# A two-helix grip on a small bacterial protein: side chains at the interface

The target is a DUF3572 domain-containing protein from Alphaproteobacteria; the sequence used may be one domain of it. "DUF" marks a domain of unknown function. The binder is a 64-residue minibinder, altered by one or two mutations per round, always from the best design so far, called here the running best. Every structure and outcome below was computed by a model, and none has been checked in the laboratory.

Target sequence: MPNRRTPNTEESEIIALKALGFLAADPDRLERFLALTGMTPQAIRPLAADPMFLGGVLDHLLSDQTLLLVFAETAGLTPGGIEAARASLPGAANDF

Starting binder sequence: SDLERLRALSPEFRRIFFTVVAMMGILFVEAYGREGRPEEAEREAVDFARDFLPSMYRIVMRAR

The two are predicted to dock like this:
Amino acid sequence: MPNRRTPNTEESEIIALKALGFLAADPDRLERFLALTGMTPQAIRPLAADPMFLGGVLDHLLSDQTLLLVFAETAGLTPGGIEAARASLPGAANDF
Amino acid sequence: SDLERLRALSPEFRRIFFTVVAMMGILFVEAYGREGRPEEAEREAVDFARDFLPSMYRIVMRAR
Repeated sequence: MPNRRTPNTEESEIIALKALGFLAADPDRLERFLALTGMTPQAIRPLAADPMFLGGVLDHLLSDQTLLLVFAETAGLTPGGIEAARASLPGAANDF
Repeated sequence: SDLERLRALSPEFRRIFFTVVAMMGILFVEAYGREGRPEEAEREAVDFARDFLPSMYRIVMRAR
């Protein structure tokens, strides 16, 4: 297999920004994200570019296969690429 | 300046910026409207846009 590049933190933040834009383009998707995470709009304001929050956006996509596949197609990414991006942001489940 | 940052973003990232800002504004209007404080929604939306643009710009430009 060819060498698979793991995204650095900055590249992963870019992917997460695209994911946030994807959720924000549909009010039901963004509202569901807020409901499931327990966040209010006021809580998001200081965190929107915070790597911990951006990782949480990717967690939301990774927990919903249908949503993940739609985002991946829209962004020209693979689900594995999105998972790799999540892993390089803080708060990943395998942070031990 | 904010205008220079917007002009430097690619069309894709400008769309993301305005989409996020527009949706967050709607959410602020709904949240503060339920609390009877609609004028605070406008301030929060403006402050969000002012905070988000430089932060988004920094992320995008560092990745170049």

The site is mostly helical. Ile14, Leu17, Leu20, Leu30, Leu34, Pro41, Ile44 and Leu54 of the target give it a largely greasy surface, with small alanines (24, 25, 48 and 49) between them. Charges stud this surface: Lys18 and Arg45 are basic, while Glu10, Glu13, Asp26 and Glu31 are acidic. The binder meets it with its second and third helices, helix 2 running through residues 12 to 32 and helix 3 through residues 44 to 63.

## Round 1: glutamate 12 to tyrosine, tyrosine 32 to histidine

Both mutations fell in helix 2. In the starting design, the binder's Glu12 formed a salt bridge with the target's Lys18, and its Tyr32 lay against the target's Gln42.

Here is the call for the pair: predicted binding was far down, and the starting design remained the running best. The model gave no trustworthy placement for the new side chains. Tyrosine carries no negative charge to offer Lys18, which may have contributed, but the two changes were not separated.

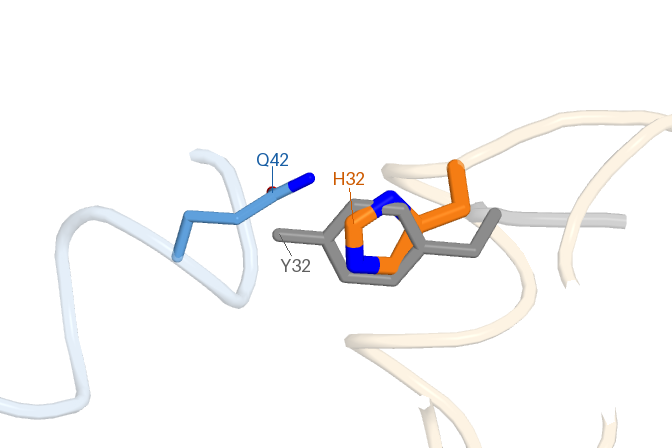
Tyrosine 32 to histidine near the target's Gln42, laid onto the earlier design's pose, with the old side chain gray, the new one orange and the target blue. Here and below, any dashes link polar atoms that lie close in one sampled model; only those that persist from model to model count as bonds in the text.

## Round 2: phenylalanine 52 to threonine

Phe52, in helix 3 of the binder, pressed its ring against Leu17 and Ala48 of the target.

Carrying threonine 52, the complex was predicted to be plainly less stable than the running best, and the mutation was dropped. No reliable new contacts could be read from the model. Threonine is smaller and partly polar, so it probably could not cover the same greasy surface.

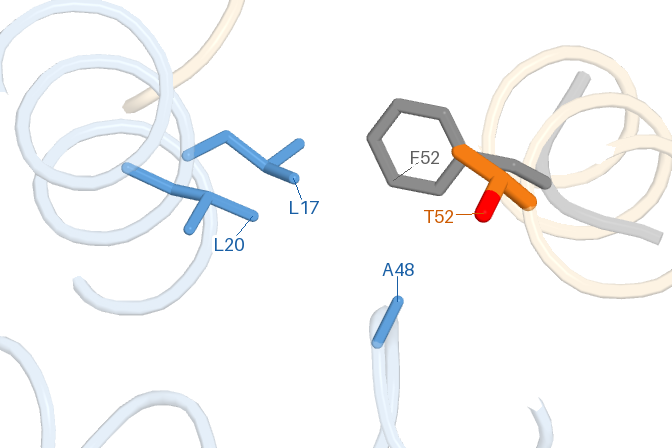
Phenylalanine 52 to threonine beside the target's Leu17, Leu20 and Ala48, laid onto the earlier design's pose.

## Round 3: phenylalanine 48 to leucine

One helical turn earlier in helix 3, the binder's Phe48 rested on the target's Arg45 and Ala48.

Mutant: phenylalanine 48 to leucine; predicted classification: strongly affinity-reducing. The running best did not change. The model was too unsure of the complex to show what Leu48 touched. Leucine is also greasy, so the loss suggests that the aromatic ring itself mattered here.

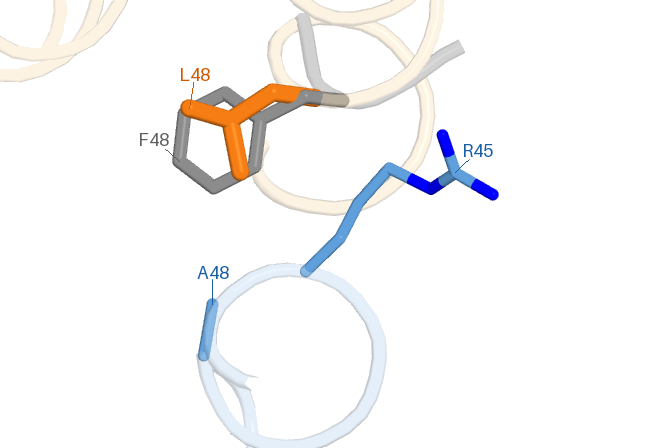
Phenylalanine 48 to leucine, with the target's Arg45 and Ala48.

## Round 4: isoleucine 59 to valine

Ile59, near the end of helix 3, touched four target residues: Glu13, Ile14, Leu17 and Ala49.

Here is the call for valine 59: predicted binding was down, plainly though not drastically, and isoleucine stayed. The new contacts could not be resolved with confidence. Valine keeps the greasy character but is one carbon shorter, so it may have filled the space less completely.

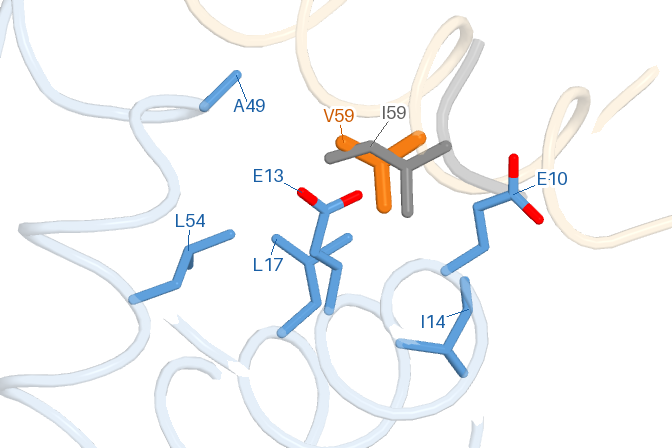
Isoleucine 59 to valine among the target's Glu13, Ile14, Leu17 and Ala49.

## Round 5: valine 20 to asparagine

Val20 sat in the middle of helix 2, against the target's Leu20.

Carrying asparagine 20, the complex was predicted to be far less stable than the running best, which was kept. The model offered no dependable position for the new side chain. Asparagine is polar, and a greasy neighbor such as Leu20 gives it little in return for the water it must shed.

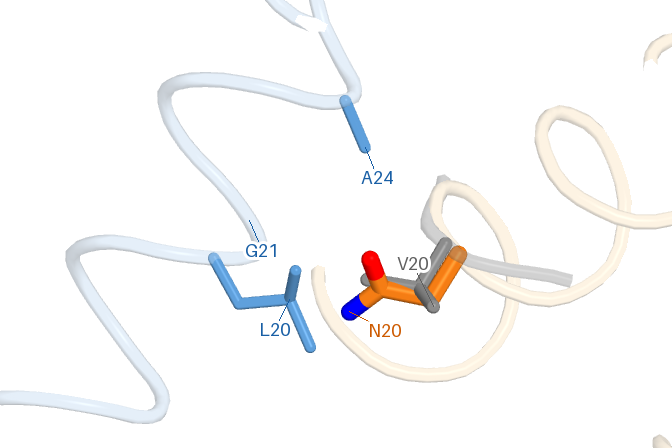
Valine 20 to asparagine near the target's Leu20, Gly21 and Ala24, laid onto the earlier design's pose.

## Round 6: alanine 22 to glycine

Ala22 lay in helix 2 between interface residues, but made no steady contact with the target itself.

Mutant: alanine 22 to glycine; predicted classification: strongly affinity-enhancing. Gly22 was carried forward in a new running best. It, too, made no steady contact with the target, so the contacts do not explain the gain. Glycine generally makes a helix more flexible, and a small adjustment of helix 2 is possible, but the model does not establish one.

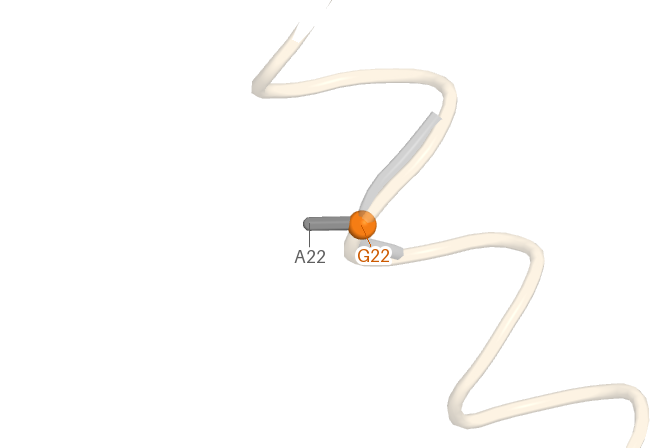
Alanine 22 to glycine in the binder, where no target residue is close enough to be drawn.

## Round 7: isoleucine 59 to tyrosine, alanine 63 to histidine

Both positions were in helix 3. Ile59 still touched Glu13, Ile14, Leu17 and Ala49 of the target, and Ala63 sat against Glu10 and Ile14.

Here is the call for the pair: predicted binding was far down, and the running best with Gly22 stood. Neither new side chain could be placed with confidence. Both replacements are much bulkier than the originals, so crowding is a plausible cause, though the pair does not show which one did the harm.

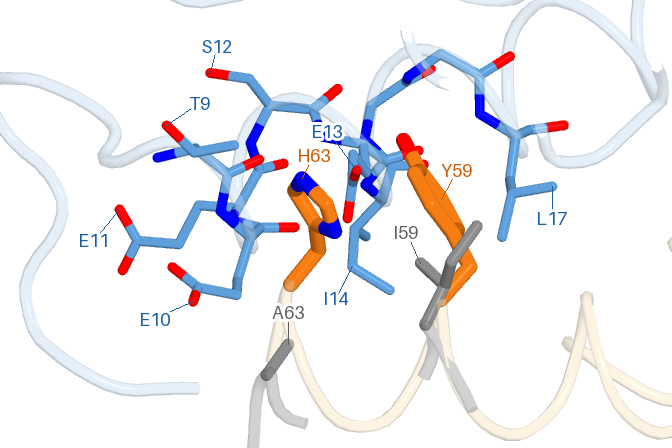
Isoleucine 59 to tyrosine and alanine 63 to histidine near the target's Glu10, Glu13, Ile14 and Leu17, laid onto the earlier design's pose.

## Round 8: phenylalanine 48 to alanine

This round returned to Phe48 of helix 3, which was still resting on the target's Arg45 and Ala48.

Carrying alanine 48, the complex was predicted to be far less stable than the running best, and phenylalanine was retained. The model did not settle on a clear interface. Alanine removes the whole ring, and with it most of the surface that had covered Arg45 and Ala48.

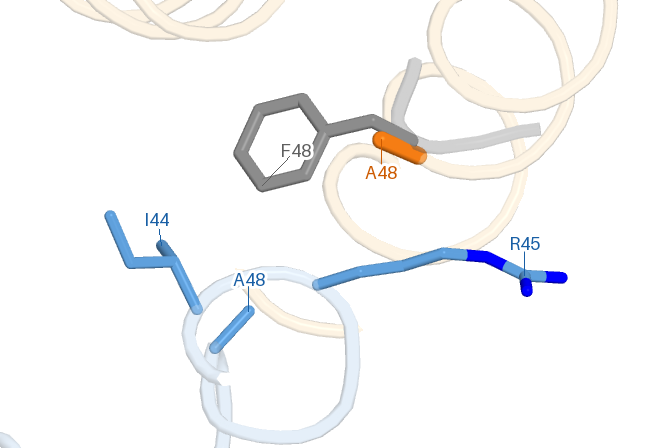
Phenylalanine 48 to alanine beside the target's Ile44, Arg45 and Ala48.

## Round 9: phenylalanine 28 to serine, alanine 63 to aspartate

Phe28, late in helix 2, covered Pro41 and Gln42 of the target. Ala63, in helix 3, touched Glu10 and Ile14.

Mutant: serine 28 with aspartate 63; predicted classification: strongly affinity-reducing. Neither change was kept. Ser28 only grazed Pro41, and Asp63 had no lasting contact with the target. Elsewhere, the binder's Ala31 moved onto Pro41, while Met24 lost Pro41, Ile59 lost Ala49 and Val60 lost Ile14. Serine's small, polar side chain cannot replace a ring, but the share owed to each mutation is unknown.

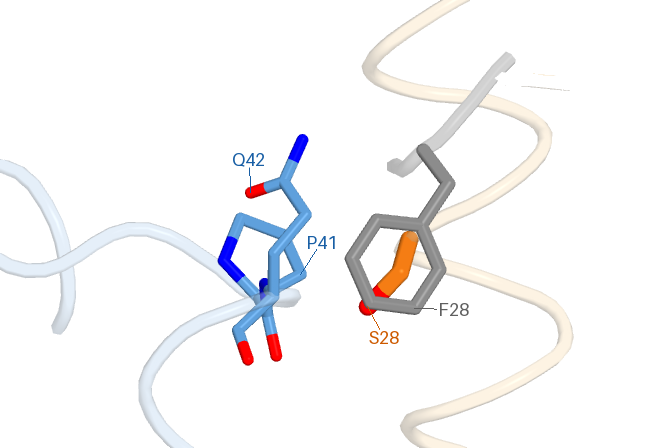
Phenylalanine 28 to serine near the target's Pro41 and Gln42.

## Round 10: isoleucine 16 to tryptophan, glutamate 44 to asparagine

Ile16, in helix 2, lay against the target's Lys18. Glu44, at the start of helix 3, formed a salt bridge with Arg45.

Here is the call for the pair: predicted binding was far down, and the running best was unchanged. The model left the new contacts undefined. Asparagine has no charge with which to pair Arg45, and tryptophan is far larger than isoleucine; either could have contributed.

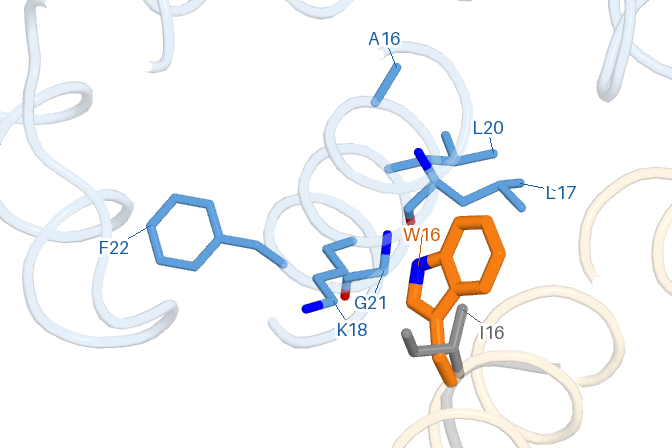
Isoleucine 16 to tryptophan around the target's Leu17, Lys18 and Leu20, laid onto the earlier design's pose.

## Round 11: valine 20 to glutamate

In the running best, Val20 of helix 2 touched both Leu20 and Ala24 of the target.

Carrying glutamate 20, the complex was predicted to be far less stable than the running best, so valine stayed. Again no firm contacts emerged for the replacement. A charged side chain is costly to bury against greasy residues, in keeping with the earlier result for polar asparagine.

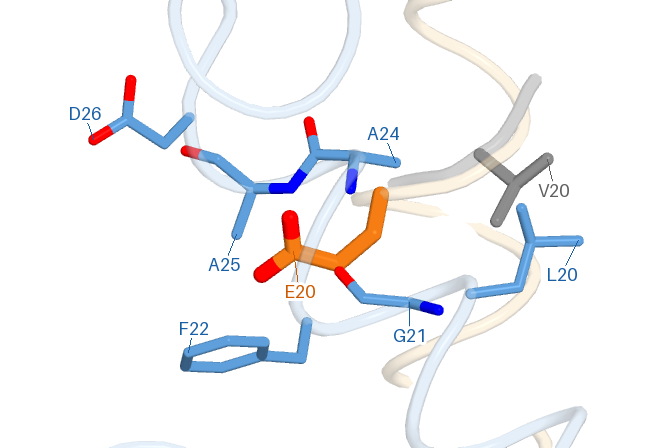
Valine 20 to glutamate near the target's Leu20 and Ala24, laid onto the earlier design's pose.

## Round 12: methionine 24 to tyrosine

Met24, in helix 2, reached Pro41 and Ile44 of the target.

Mutant: methionine 24 to tyrosine; predicted classification: affinity-reducing, by a plain margin. Methionine was kept. Tyr24 held on to Ile44 and gained Leu34, but lost Pro41, while the binder's Phe52 picked up Ala49. The number of neighbors hardly explains the loss; the stiffer, partly polar tyrosine may simply have fitted less well than flexible methionine.

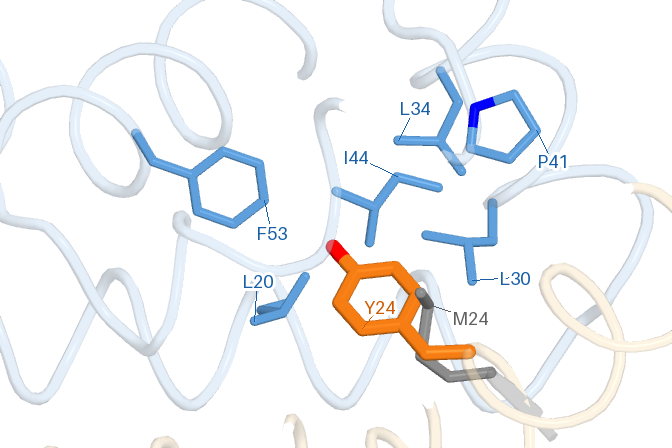
Methionine 24 to tyrosine among the target's Leu34, Pro41 and Ile44.

## Round 13: methionine 23 to glutamine, serine 55 to alanine

Met23, in helix 2, touched Ala24, Pro27 and Leu30 of the target. Ser55, in helix 3, made only marginal contact with Ala49.

Here is the call for the pair: predicted binding was up, by a plain margin, and both mutations were carried forward. Gln23 touched the same three residues as methionine had, and Ala55 was as marginal as serine. The binder's Asp51 now also lay against Arg45. These contacts do not clearly explain the gain, nor does the pair show which mutation earned it.

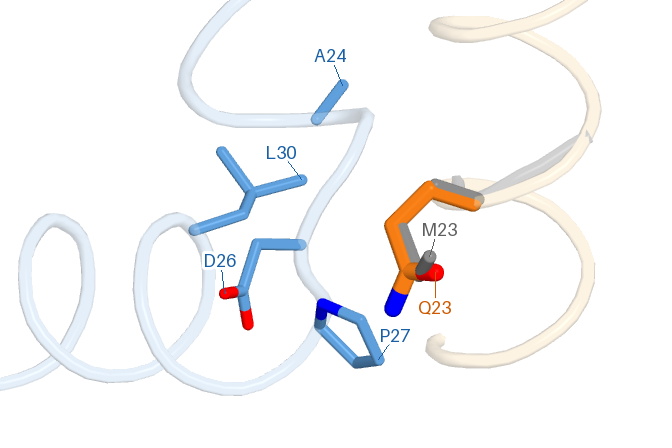
Methionine 23 to glutamine near the target's Ala24, Asp26, Pro27 and Leu30.

## Round 14: methionine 56 to isoleucine, valine 60 to leucine

Both residues belonged to helix 3, with Met56 against the target's Leu17 and Val60 against its Ile14.

Carrying both mutations, the complex was predicted to be plainly less stable than the running best, and neither was adopted. Ile56 still touched Leu17 and Leu60 still touched Ile14. The binder's Phe13 gained Leu17, but Ile59 lost Ile14. One possible reading is that the reshaped side chains disturbed the fit of Ile59.

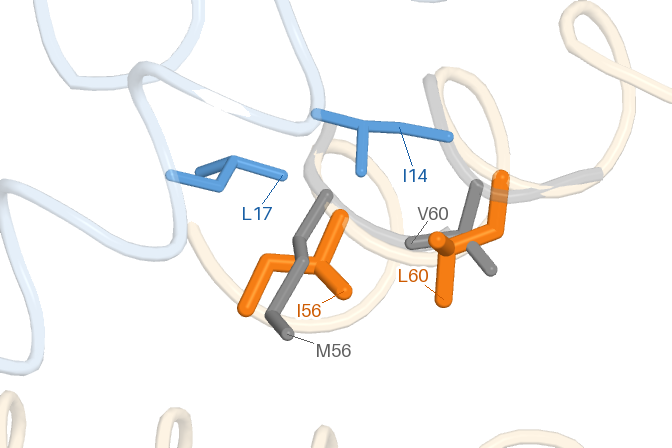
Valine 60 to leucine and methionine 56 to isoleucine beside the target's Ile14 and Leu17.

## Round 15: isoleucine 59 to histidine

Ile59 of helix 3 was still set among Glu13, Ile14, Leu17 and Ala49 of the target.

Mutant: isoleucine 59 to histidine; predicted classification: strongly affinity-reducing. Isoleucine remained. This time the contacts were visible: His59 formed hydrogen bonds to Glu13 and to the backbone of Ala49, and touched Glu13, Leu17, Ala49 and Leu54. It lost Ile14, while Phe48 lost Ala48 and Met56 lost Leu17. The new hydrogen bonds apparently did not repay placing a polar ring in a largely greasy setting.

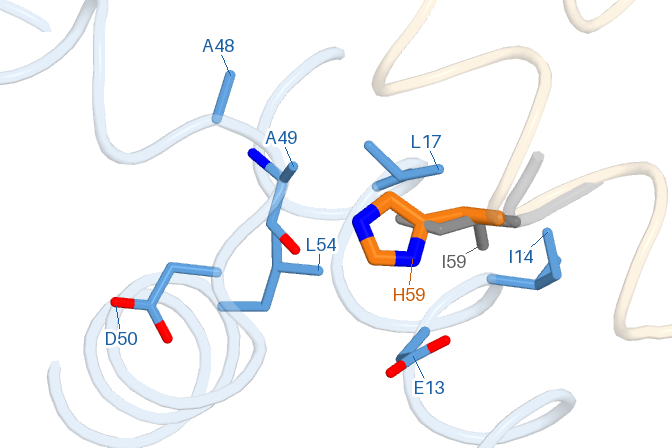
Isoleucine 59 to histidine among the target's Glu13, Ile14, Leu17, Ala49 and Leu54.

## Round 16: glutamate 12 to histidine

Glu12 of helix 2 still held its salt bridge with the target's Lys18.

Here is the call for histidine 12: predicted binding was far down, and glutamate was kept. No believable contacts could be assigned to the new side chain. Histidine is neutral or positively charged, so it cannot supply the negative charge that had faced Lys18.

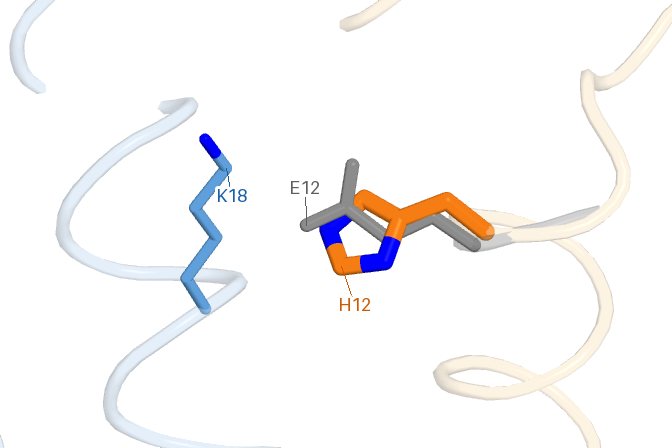
Glutamate 12 to histidine facing the target's Lys18.

## Round 17: phenylalanine 48 to isoleucine, isoleucine 59 to alanine

Both changes were in helix 3. Phe48 now touched Ile44 as well as Arg45 and Ala48 of the target, while Ile59 kept its contacts with Glu13, Ile14, Leu17 and Ala49.

Carrying the pair, the complex was predicted to be far less stable than the running best, which was left intact. The model could not define the altered interface. Both replacements are smaller, so lost greasy coverage is the likely theme, with the blame between them unresolved.

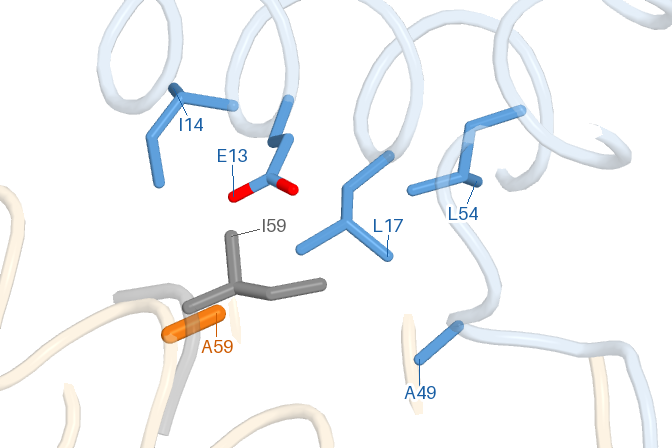
Isoleucine 59 to alanine near the target's Glu13, Ile14, Leu17, Ala49 and Leu54, laid onto the earlier design's pose.

## Round 18: glutamine 23 to arginine

Gln23, carried in helix 2 of the running best, touched Ala24, Pro27 and Leu30 of the target.

Mutant: glutamine 23 to arginine; predicted classification: affinity-enhancing, by a plain margin. Arg23 became part of the running best. It kept all three contacts and added side-chain hydrogen bonds to the backbone of Ala24 and Asp26. Those added bonds are the likeliest source of the gain.

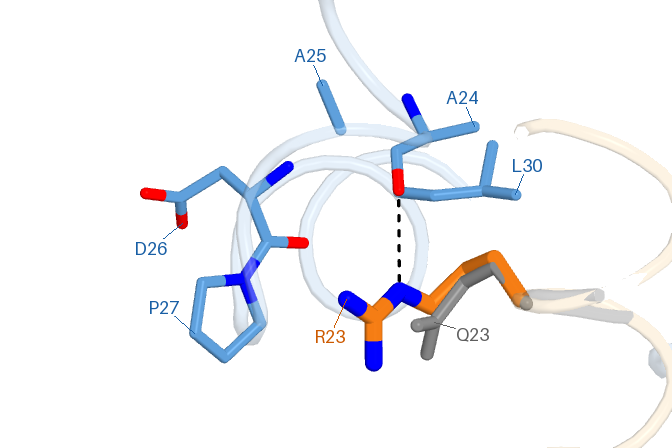
Glutamine 23 to arginine near the target's Ala24, Asp26, Pro27 and Leu30.

## The best design and what this target wants

The design from the last round was the overall best, predicted to bind far better than the starting one. It differs by three mutations: alanine 22 to glycine, methionine 23 to arginine and serine 55 to alanine.

Final binder sequence: SDLERLRALSPEFRRIFFTVVGRMGILFVEAYGREGRPEEAEREAVDFARDFLPAMYRIVMRAR

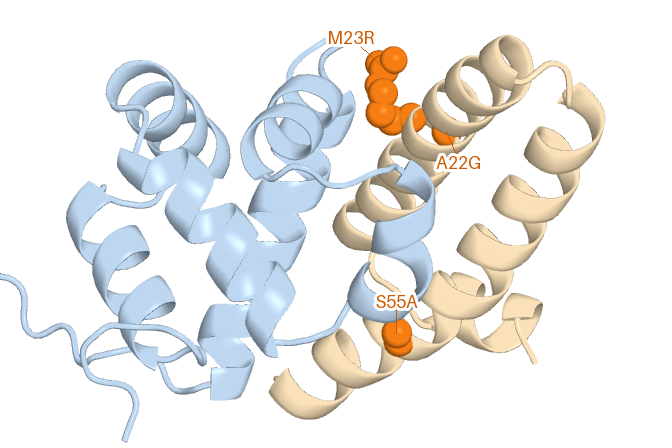
The whole final complex, with the target pale blue, the binder pale orange and the side chains that differ from the start shown as orange spheres.

The predictions favor a binder that keeps its greasy contacts well filled and places charge only where the target can answer it. In helix 3, position 48 favors phenylalanine: leucine alone and alanine alone both fell far short, and isoleucine failed in a pair. Position 52 also favors phenylalanine over threonine. Position 59 favors isoleucine; valine was a plain step down and histidine a large one, while tyrosine and alanine failed only in company.

In helix 2, position 20 wants a greasy side chain against Leu20 and Ala24, and both polar replacements were heavily penalized. Methionine suits position 24 better than tyrosine. Phenylalanine 28 is probably worth keeping, though serine was tried there only alongside another change.

For charge, the predictions favor glutamate at position 12, facing Lys18. Asp47 and Asp51 form salt bridges with Arg45 in the final model, but neither was mutated, so their importance is inferred from contacts alone. Position 23, at the edge near Ala24 and Asp26, favors a long side chain that can hydrogen-bond to the target's backbone, with arginine better than glutamine.

The things to avoid are polar or charged groups against the greasy center, and shortened side chains where a ring or isoleucine fills space. Bulk or charge at position 63 is doubtful, since both attempts came paired with other changes. Glycine 22 is a reminder that a residue without target contacts can still matter to the prediction, for reasons the contacts do not reveal.